The target is a BppU N-terminal domain-containing protein from a marine sediment metagenome.

Target sequence: MGDVTLTPIQAVPGSVDGSTPQAMAAADNYIMRNDGKTILHFIKTGAGAATITIVTPKTVGGLAVAEQTFVVDATTGIEFAGPFPPDLYNDPSGDIDISTSEDTAITVQAIRL

Starting minibinder sequence: GRERRRRLRKLLYELRDPEDPSRPVRMHFGPSADDVLENPKAAAAPDVITMEPGMSEEEKKRMIDVMVARLEKRLEA

Structure prediction before any mutation:
Amino acid sequence: MGDVTLTPIQAVPGSVDGSTPQAMAAADNYIMRNDGKTILHFIKTGAGAATITIVTPKTVGGLAVAEQTFVVDATTGIEFAGPFPPDLYNDPSGDIDISTSEDTAITVQAIRL
Amino acid sequence: GRERRRRLRKLLYELRDPEDPSRPVRMHFGPSADDVLENPKAAAAPDVITMEPGMSEEEKKRMIDVMVARLEKRLEA
């Protein structure tokens, strides 16, 4: 288990074509420096559906905010997520934390808008 | 601005994977700050825009317009 840093690519013509999406492993935590103007792009071609979790560290009156989750479908999943308001999503280092429950042929790419 | 909207439209159109029209594409919006202030412990209702594989090209362009408008609204908040 380890932290893997996602480096956002700029959303301009051609930049997406020249980038390599990050393969995900269920044992790893993915971190991204978040400026509030970034989205995530997940593609899954492998068997098994994956649940993505994006941590929401904010508390309101001492109550934890529910984490954001969604499914990336087996073999066909194509999911965009974001943007992520920093006040709600950033950890103390200014990063957001992302994980997957299943890791057969699933990638993530961070895209700066 | 108008230029950012144009770039977002092109990005979303290019990333929707036109080579495999059988795959739906979804865009997930998380809870807004207002949603969190009203009920921080409740799971937010899903805020998802789905582009279904059976849509015509005109329908897909309209869905991309919806996604872009929602992205811009979230970016301004």
């Amino acid at each position: 288990m380890g932290d893997v840093t996602l480096t956002p690519i700029q959303a301009v013509p051609g930049s997406v074509d020249g980038s390599t999406p990050q393969a995900m492993a269920a044992a790893d935590n993915y971190i991204m420096r978040n400026d509030g103007k970034t989205i995530l792009h997940f593609i899954k071609t492998g068997a098994g559906a994956a649940t993505i979790t994006i941590v929401t560290p904010k508390t309101v009156g001492g109550l934890a905010v529910a984490e954001q989750t969604f499914v990336v479908d087996a073999t066909t999943g194509i999911e965009f997520a974001g943007p992520f308001p920093p006040d709600l999503y950033n950890d103390p280092s200014g990063d957001i934390d992302i994980s997957t429950s299943e890791d057969t042929a699933i990638t993530v790419q961070a895209i700066r808008l | 601005g108008r230029e950012r909207r144009r770039r977002l439209r092109k990005l979303l159109y290019e990333l929707r994977d036109p080579e495999d029209p059988s795959r739906p594409v979804r865009m997930h919006f998380g809870p807004s700050a207002d949603d969190v202030l009203e009920n921080p412990k409740a799971a937010a209702a899903p805020d998802v825009i789905t582009m279904e594989p059976g849509m015509s090209e005109e329908e897909k362009k309209r869905m991309i317009d919806v996604m872009v408008a929602r992205l811009e609204k979230r970016l301004e908040a």

All structures and binding changes described here are computational predictions, not experimental observations.

## Mutant 1: positions 16 and 77

Changing the binder's arginine 16 to phenylalanine and alanine 77 to glutamine is predicted to be helpful against the starting design. Loop residue Arg16 only grazes target Ile78, whereas Phe16 rests against target Phe80, plausibly a better match for this nonpolar surface. Position 77 makes no lasting contact either way, so Phe16 is the likelier contributor, though neither edit is tested alone. This mutant becomes the reference, the design on which further edits are made and judged.

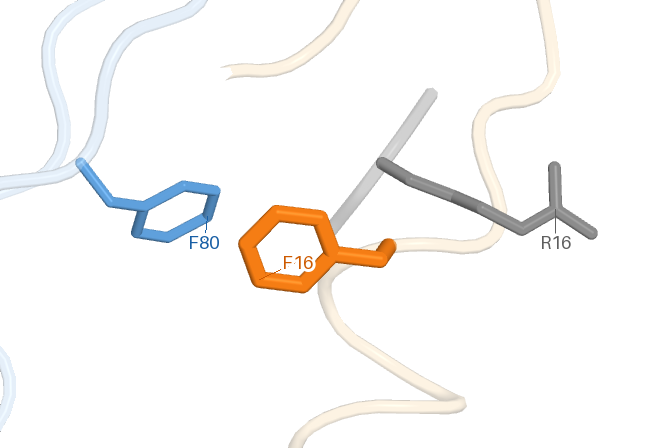
Arginine 16 to phenylalanine beside target Phe80, with the old side chain gray, the new one orange and the target blue. Throughout, dashed lines are the polar contacts of just the one model drawn; the text follows the consensus of the predictions, so the two can differ.

## Mutant 2: positions 11 and 16

With leucine 11 to proline and phenylalanine 16 to isoleucine, predicted binding is greatly reduced. In the reference, Leu11 meets target Ala11 and Phe16 meets target Phe80, but the mutant cannot be placed reliably. Proline may disrupt the first helix, and losing the aromatic ring could add to the damage. Neither edit is kept.

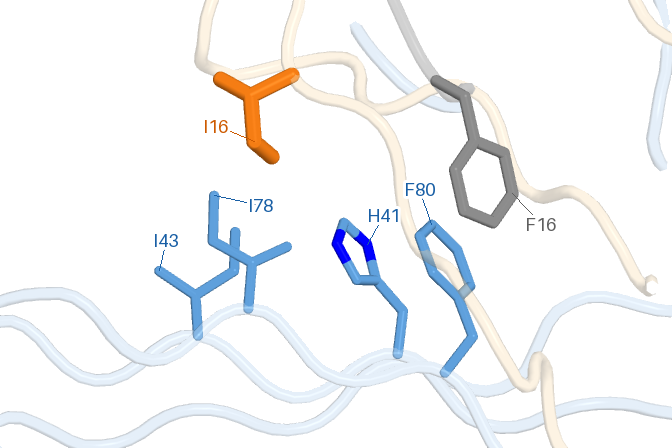
Phenylalanine 16 to isoleucine, overlaid on the reference pose near target His41, Ile43, Ile78 and Phe80.

## Mutant 3: positions 26 and 40

Arginine 26 to tryptophan with proline 40 to phenylalanine is expected to reduce affinity sharply. Arg26, in the binder's first strand, makes backbone hydrogen bonds with target Ile78 and Phe80 and a salt bridge with Glu79. Loop residue Pro40 touches target Val60. No dependable binding arrangement emerges, perhaps because the charge pair is gone and the large rings fit poorly. The reference stands.

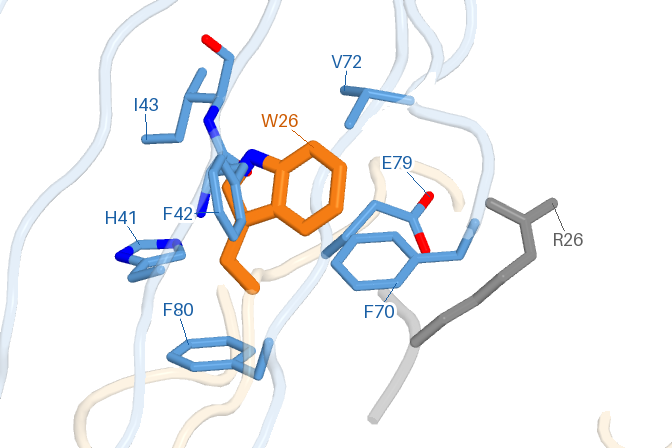
Arginine 26 to tryptophan, overlaid on the reference pose near target Phe70, Glu79 and Phe80.

## Mutant 4: positions 11 and 36

The mutant combining leucine 11 to phenylalanine and valine 36 to phenylalanine is inferior by the score and is set aside. Phe11 reaches beyond target Ala11 to Val12, Val16 and Ile111, while Phe36, in the second helix, adds target Val60 to Val65 and Leu88. However, binder Arg23 loses a hydrogen bond to target Thr75, and binder Lys41 leaves target Leu63. The extra bulk may unsettle the surrounding fit.

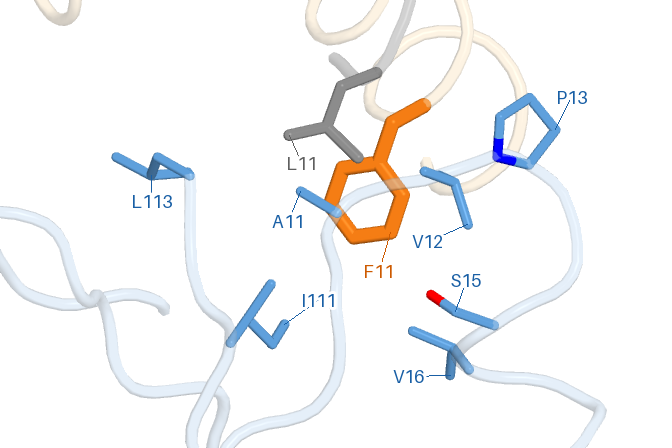
Leucine 11 to phenylalanine among target Ala11, Val12, Val16 and Ile111.

## Mutant 5: positions 25 and 76

Valine 25 to alanine with glutamate 76 to tyrosine is predicted to be harmless, and the reference stays. The shorter strand residue Ala25 keeps target Ile78 but no longer reaches Phe80. Tyr76, in the third helix, brushes target Lys37, where glutamate had no stable partner. Either valine's extra packing is dispensable or gains elsewhere offset its loss.

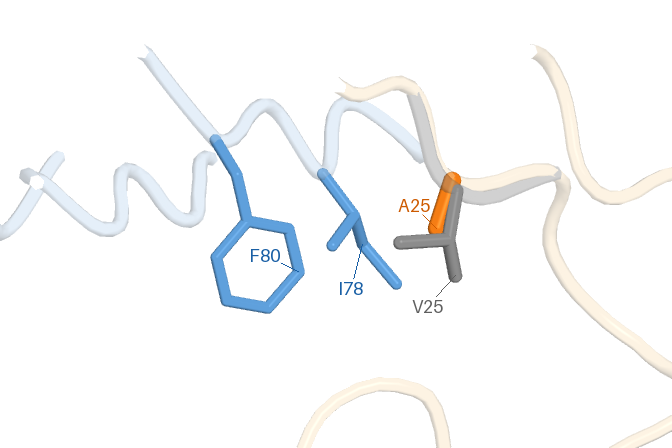
Valine 25 to alanine beside target Ile78 and Phe80.

## Mutant 6: position 30

Glycine 30 to leucine is expected to enhance affinity. Gly30, in the loop after the first strand, hardly reaches target Gln68 and Tyr89, while leucine lies against both and against Phe84. Neighboring binder Pro31 shifts from target Leu88 to Gln68, and its backbone gains a hydrogen bond to target Tyr89. The gain belongs to this single edit, probably because it covers an aromatic patch that glycine leaves open. This is the new reference.

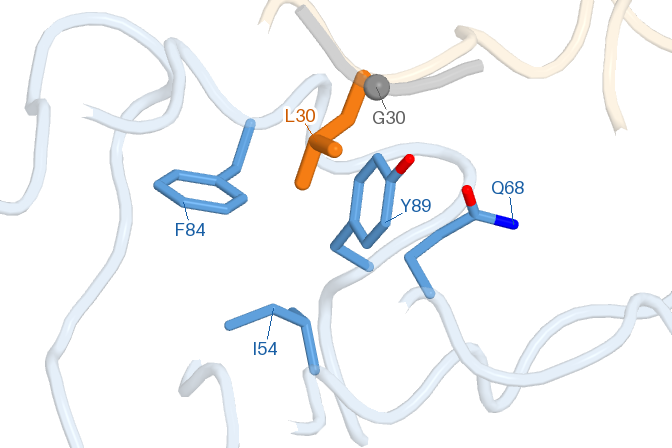
Glycine 30 to leucine among target Ile54, Gln68, Phe84 and Tyr89.

## Mutant 7: positions 15 and 23

Leucine 15 to tyrosine together with arginine 23 to glutamine is predicted to be harmful. Tyr15, in the first helix, keeps target Phe80 and adds Val16 and Ile111. Loop residue Gln23 still lies against target Thr76 and Ile78, but lacks arginine's hydrogen bonds to the target backbone at Lys44, Thr76 and Gly77. The cost could come from a shorter, neutral residue 23 or from putting a hydroxyl in nonpolar surroundings. Both edits are dropped.

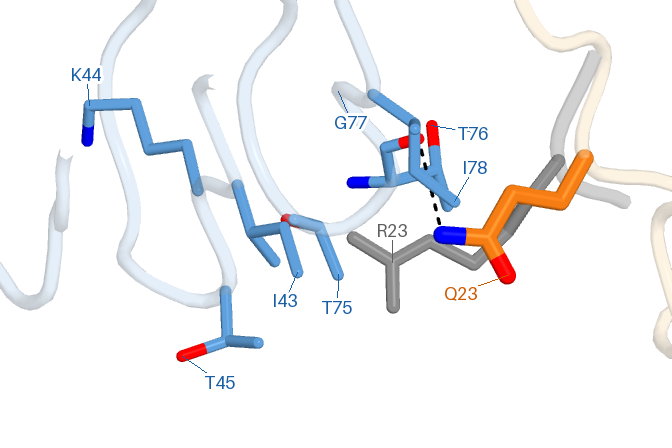
Arginine 23 to glutamine near target Lys44, Thr76, Gly77 and Ile78.

## Mutant 8: positions 15 and 31

Changing leucine 15 to lysine and proline 31 to isoleucine gives a mutant far inferior by the score. In the reference, Leu15 contacts target Phe80, and Pro31 engages target Gln68 and Tyr89. The mutant's placement is too uncertain to assign contacts. A charge beside Phe80 and a less constrained loop are both plausible liabilities, and neither edit goes forward.

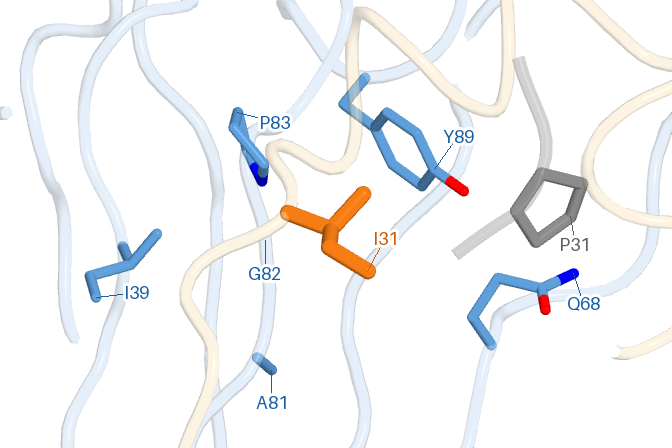
Proline 31 to isoleucine, overlaid on the reference pose near target Gln68, Pro83 and Tyr89.

## Mutant 9: positions 27 and 50

After methionine 27 to valine and threonine 50 to phenylalanine, predicted binding is reduced, so the reference holds. Strand residue Met27 spans target Phe80 and Gly82, whereas valine reaches only Phe80. Binder Pro31 also loses target Gln68 and Tyr89. Position 50, in the second strand, stays off the interface, which points toward the shortened residue 27, although Phe50 could act through the fold.

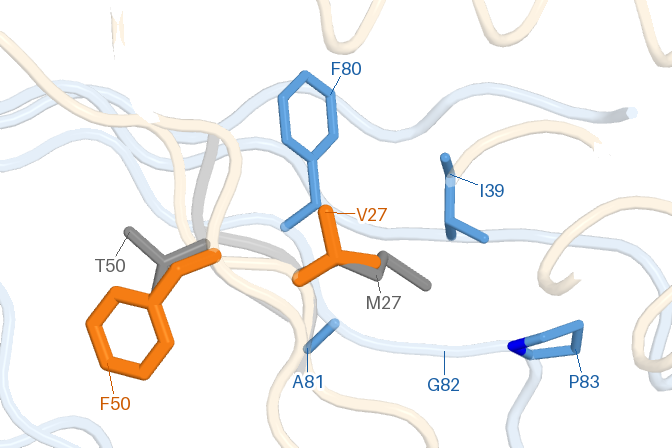
Methionine 27 to valine and threonine 50 to phenylalanine, with target Phe80, Ala81, Gly82 and Pro83.

## Mutant 10: positions 14 and 33

Glutamate 14 to glutamine plus alanine 33 to lysine leaves predicted binding essentially unchanged. Either residue at 14, in the first helix, hydrogen bonds to the backbone of target Gly14, suggesting that the charge is unnecessary. Lys33, in the second helix, turns glancing contacts with target Val60 and Asp87 into closer packing without evident benefit. The edits are not retained.

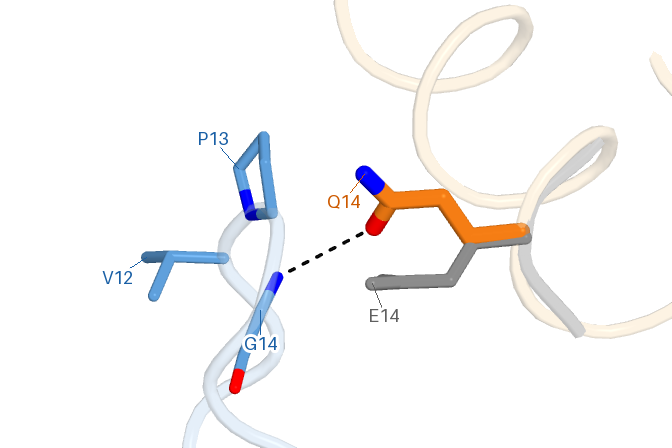
Glutamate 14 to glutamine beside target Val12, Pro13 and Gly14.

## Mutant 11: positions 11 and 23

The pairing of leucine 11 to arginine and arginine 23 to lysine is predicted to be harmless, but does not replace the reference. Arg11 adds a hydrogen bond to the backbone of target Ala11 and reaches Val12 and Pro13. Lys23 keeps target Thr76 and Ile78 while giving up arginine's hydrogen bonds. Those bonds thus seem replaceable: a long, positive side chain may suffice, or Arg11 may compensate.

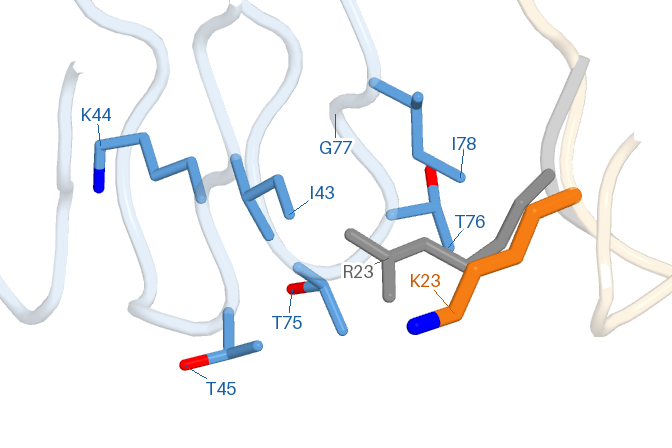
Arginine 23 to lysine near target Lys44, Thr76, Gly77 and Ile78.

## Mutant 12: positions 23 and 37

Arginine 23 to tyrosine with leucine 37 to asparagine is expected to reduce affinity and is not adopted. Tyr23 retains only target Thr76, losing Ile78 and the hydrogen bonds. In the second helix, Asn37 trades leucine's nonpolar contact with target Val60 for a hydrogen bond to Lys58. The result fits a preference for positive charge at 23, though every substitution there comes with another edit.

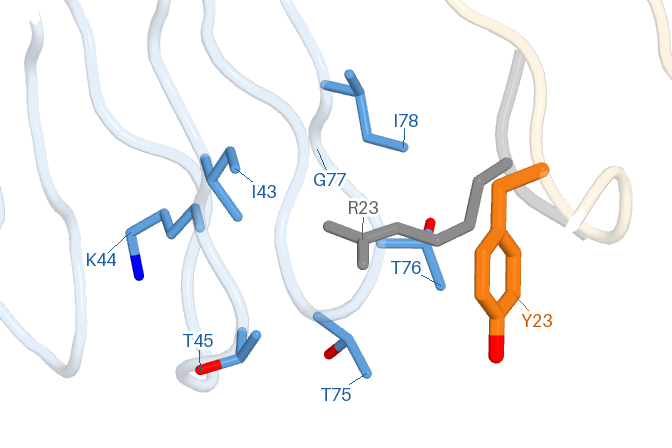
Arginine 23 to tyrosine near target Lys44, Thr76, Gly77 and Ile78.

## Mutant 13: positions 16 and 30

Changing phenylalanine 16 to proline and leucine 30 to proline is predicted to be harmful. Pro16 still touches target Phe80. Pro30 keeps target Phe84 and Tyr89 but exchanges Gln68 for Gly82, and binder Pro31 lets go of target Gln68 and Tyr89. The compact prolines may cover less surface or constrain their loops unfavorably. The reference remains.

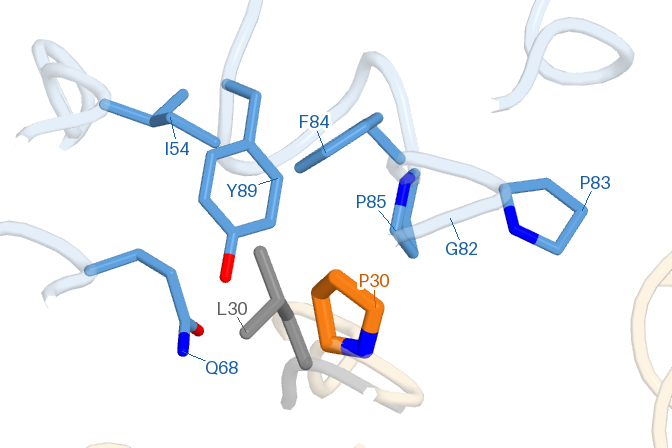
Leucine 30 to proline among target Gln68, Gly82, Phe84 and Tyr89.

## Mutant 14: positions 19 and 38

With glutamate 19 to asparagine and glutamate 38 to lysine, predicted binding is about the same. Neither loop position has a persistent target partner before or after, which probably explains why the shift in charge matters so little. Neither edit is kept.

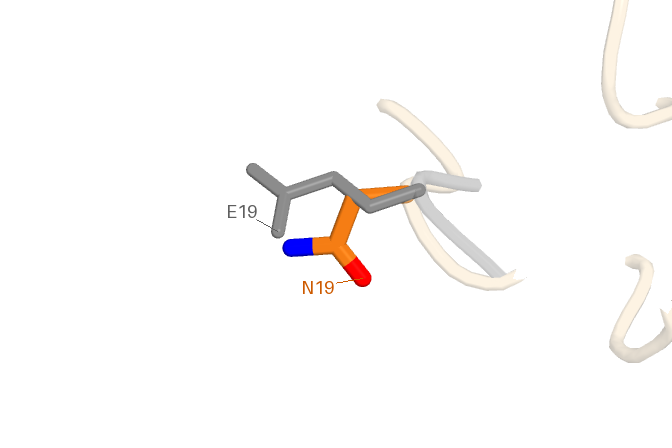
Glutamate 19 to asparagine, with no target residue near enough to draw.

## Mutant 15: positions 32 and 63

The mutant carrying serine 32 to valine and methionine 63 to isoleucine is superior by the score and becomes the reference. Loop position 32 contacts target Pro85 in both forms, and valine may suit that nonpolar ring better. Position 63, in the third helix, has no regular target contact but could affect the binder's internal packing. Binder Leu30 gains target Phe70 and Gly82, while binder Val36 and Leu37 leave target Val60. Neither edit can be credited separately.

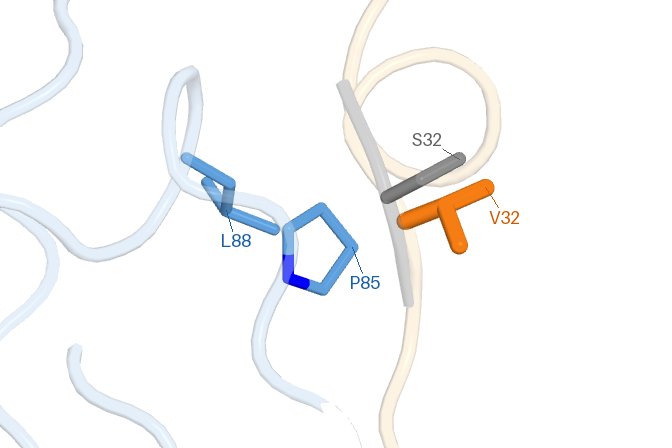
Serine 32 to valine beside target Pro85 and Leu88.

## Mutant 16: positions 11 and 42

Leucine 11 to glutamine with alanine 42 to glutamine is expected to have little effect on affinity, and the reference stays. Gln11 preserves the contact with target Ala11 and adds a hydrogen bond to its backbone, again suggesting that this position accepts flexible polar residues. Loop residue Gln42, like the alanine it replaces, only skims target Ala66.

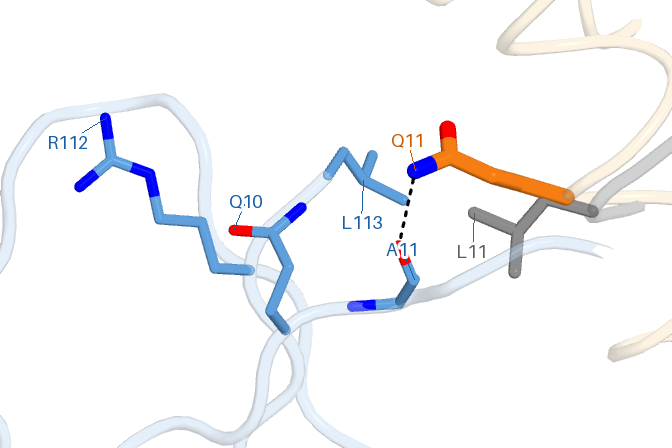
Leucine 11 to glutamine near target Gln10, Ala11, Arg112 and Leu113.

## Mutant 17: position 30

Leucine 30 to proline, on its own, is predicted to be very harmful and is rejected. Proline keeps target Gly82, Phe84 and Tyr89 and adds Pro83, but loses Gln68 and Phe70. Binder Pro31 also loses its contact with target Gln68 and its hydrogen bond to Tyr89. Here the penalty traces to position 30, probably through proline's shorter reach and restricted backbone.

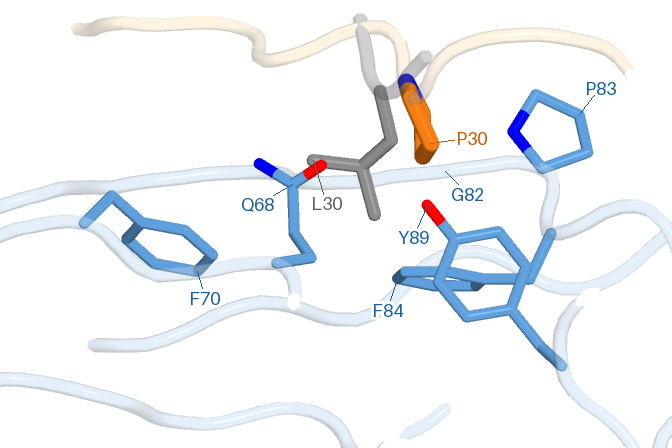
Leucine 30 to proline among target Gln68, Phe70, Gly82, Pro83, Phe84 and Tyr89.

## Mutant 18: positions 30 and 32

When leucine 30 to proline is combined with valine 32 to serine, predicted binding is reduced, and the reference holds. Pro30 retains target Gln68 this time but still misses Phe70, and Ser32 stays against target Pro85. Binder Pro40 loses target Val60 and Leu63. The penalty is milder than with proline alone, so serine may help the loop accommodate it.

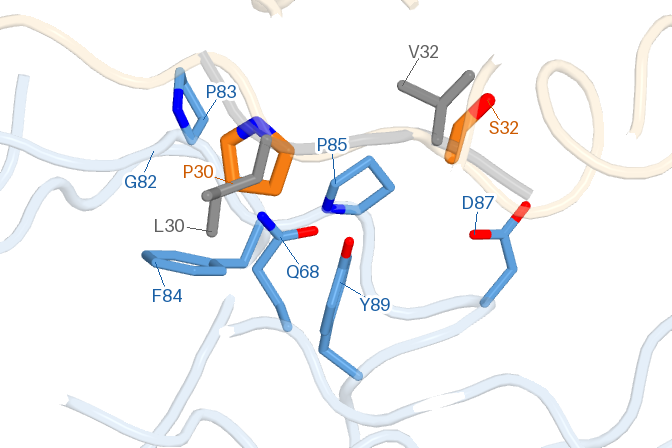
Leucine 30 to proline and valine 32 to serine, with target Gln68, Phe84, Pro85 and Tyr89.

## Mutant 19: position 30

Leucine 30 to isoleucine is predicted to be harmless. Isoleucine keeps target Gln68, Phe70, Gly82, Phe84 and Tyr89 and adds Ala81. The patch appears to accept either branching pattern in an aliphatic side chain of this size. With no clear gain, leucine stays.

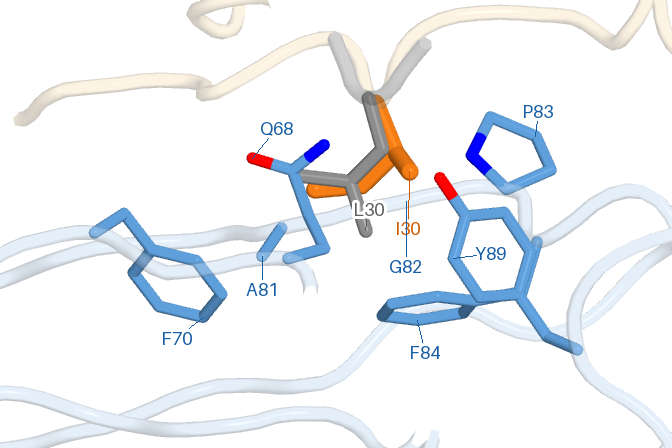
Leucine 30 to isoleucine among target Gln68, Phe70, Ala81, Phe84 and Tyr89.

## What the target wants from a binder

The best design overall is mutant 15, whose predicted binding is greatly improved over the start. It carries arginine 16 to phenylalanine, glycine 30 to leucine, serine 32 to valine, methionine 63 to isoleucine and alanine 77 to glutamine.

Final sequence: GRERRRRLRKLLYELFDPEDPSRPVRMHFLPVADDVLENPKAAAAPDVITMEPGMSEEEKKRIIDVMVARLEKRLEQ

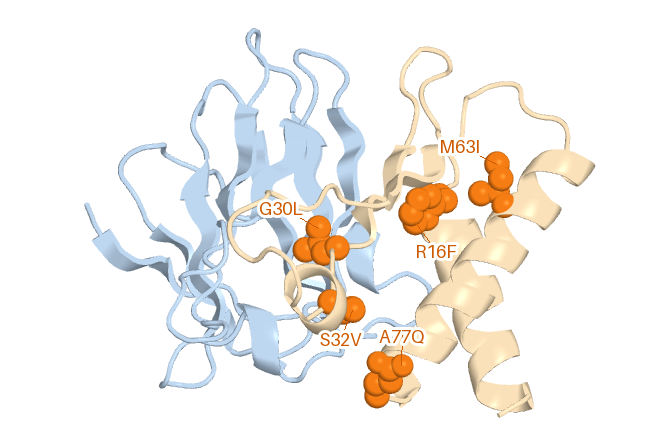
The final complex, with the target pale blue, the binder pale orange and side chains that differ from the start as orange spheres.

The predictions favor a binder strand paired with the target backbone at Ile78, Phe80 and Gly82. Binder Arg26 and His28 supply that pairing and also engage target Glu79, with Arg26 forming another salt bridge to target Asp73. Around target Phe80, the favored side chains are nonpolar: binder Leu15, Phe16 and the long Met27, with valine or apparently alanine at 25.

The firmest preference is for leucine or isoleucine at binder position 30, against target Gln68, Phe70, Phe84 and Tyr89. Support for Pro31 and Val32 beside it, for Pro40 against the target's Val60 loop, and for arginine or perhaps lysine at 23 is less direct, since it rests on paired edits. Binder positions 11, 14, 19, 33, 38 and 42 tolerate the polar substitutions tried.

The predictions argue most clearly against glycine or proline at 30. Paired edits also counsel against proline in the first helix, lysine or tyrosine at 15, neutral replacements at 23, and bulky aromatics at 11, 26, 36 or 40, even where a larger side chain touches more of the target.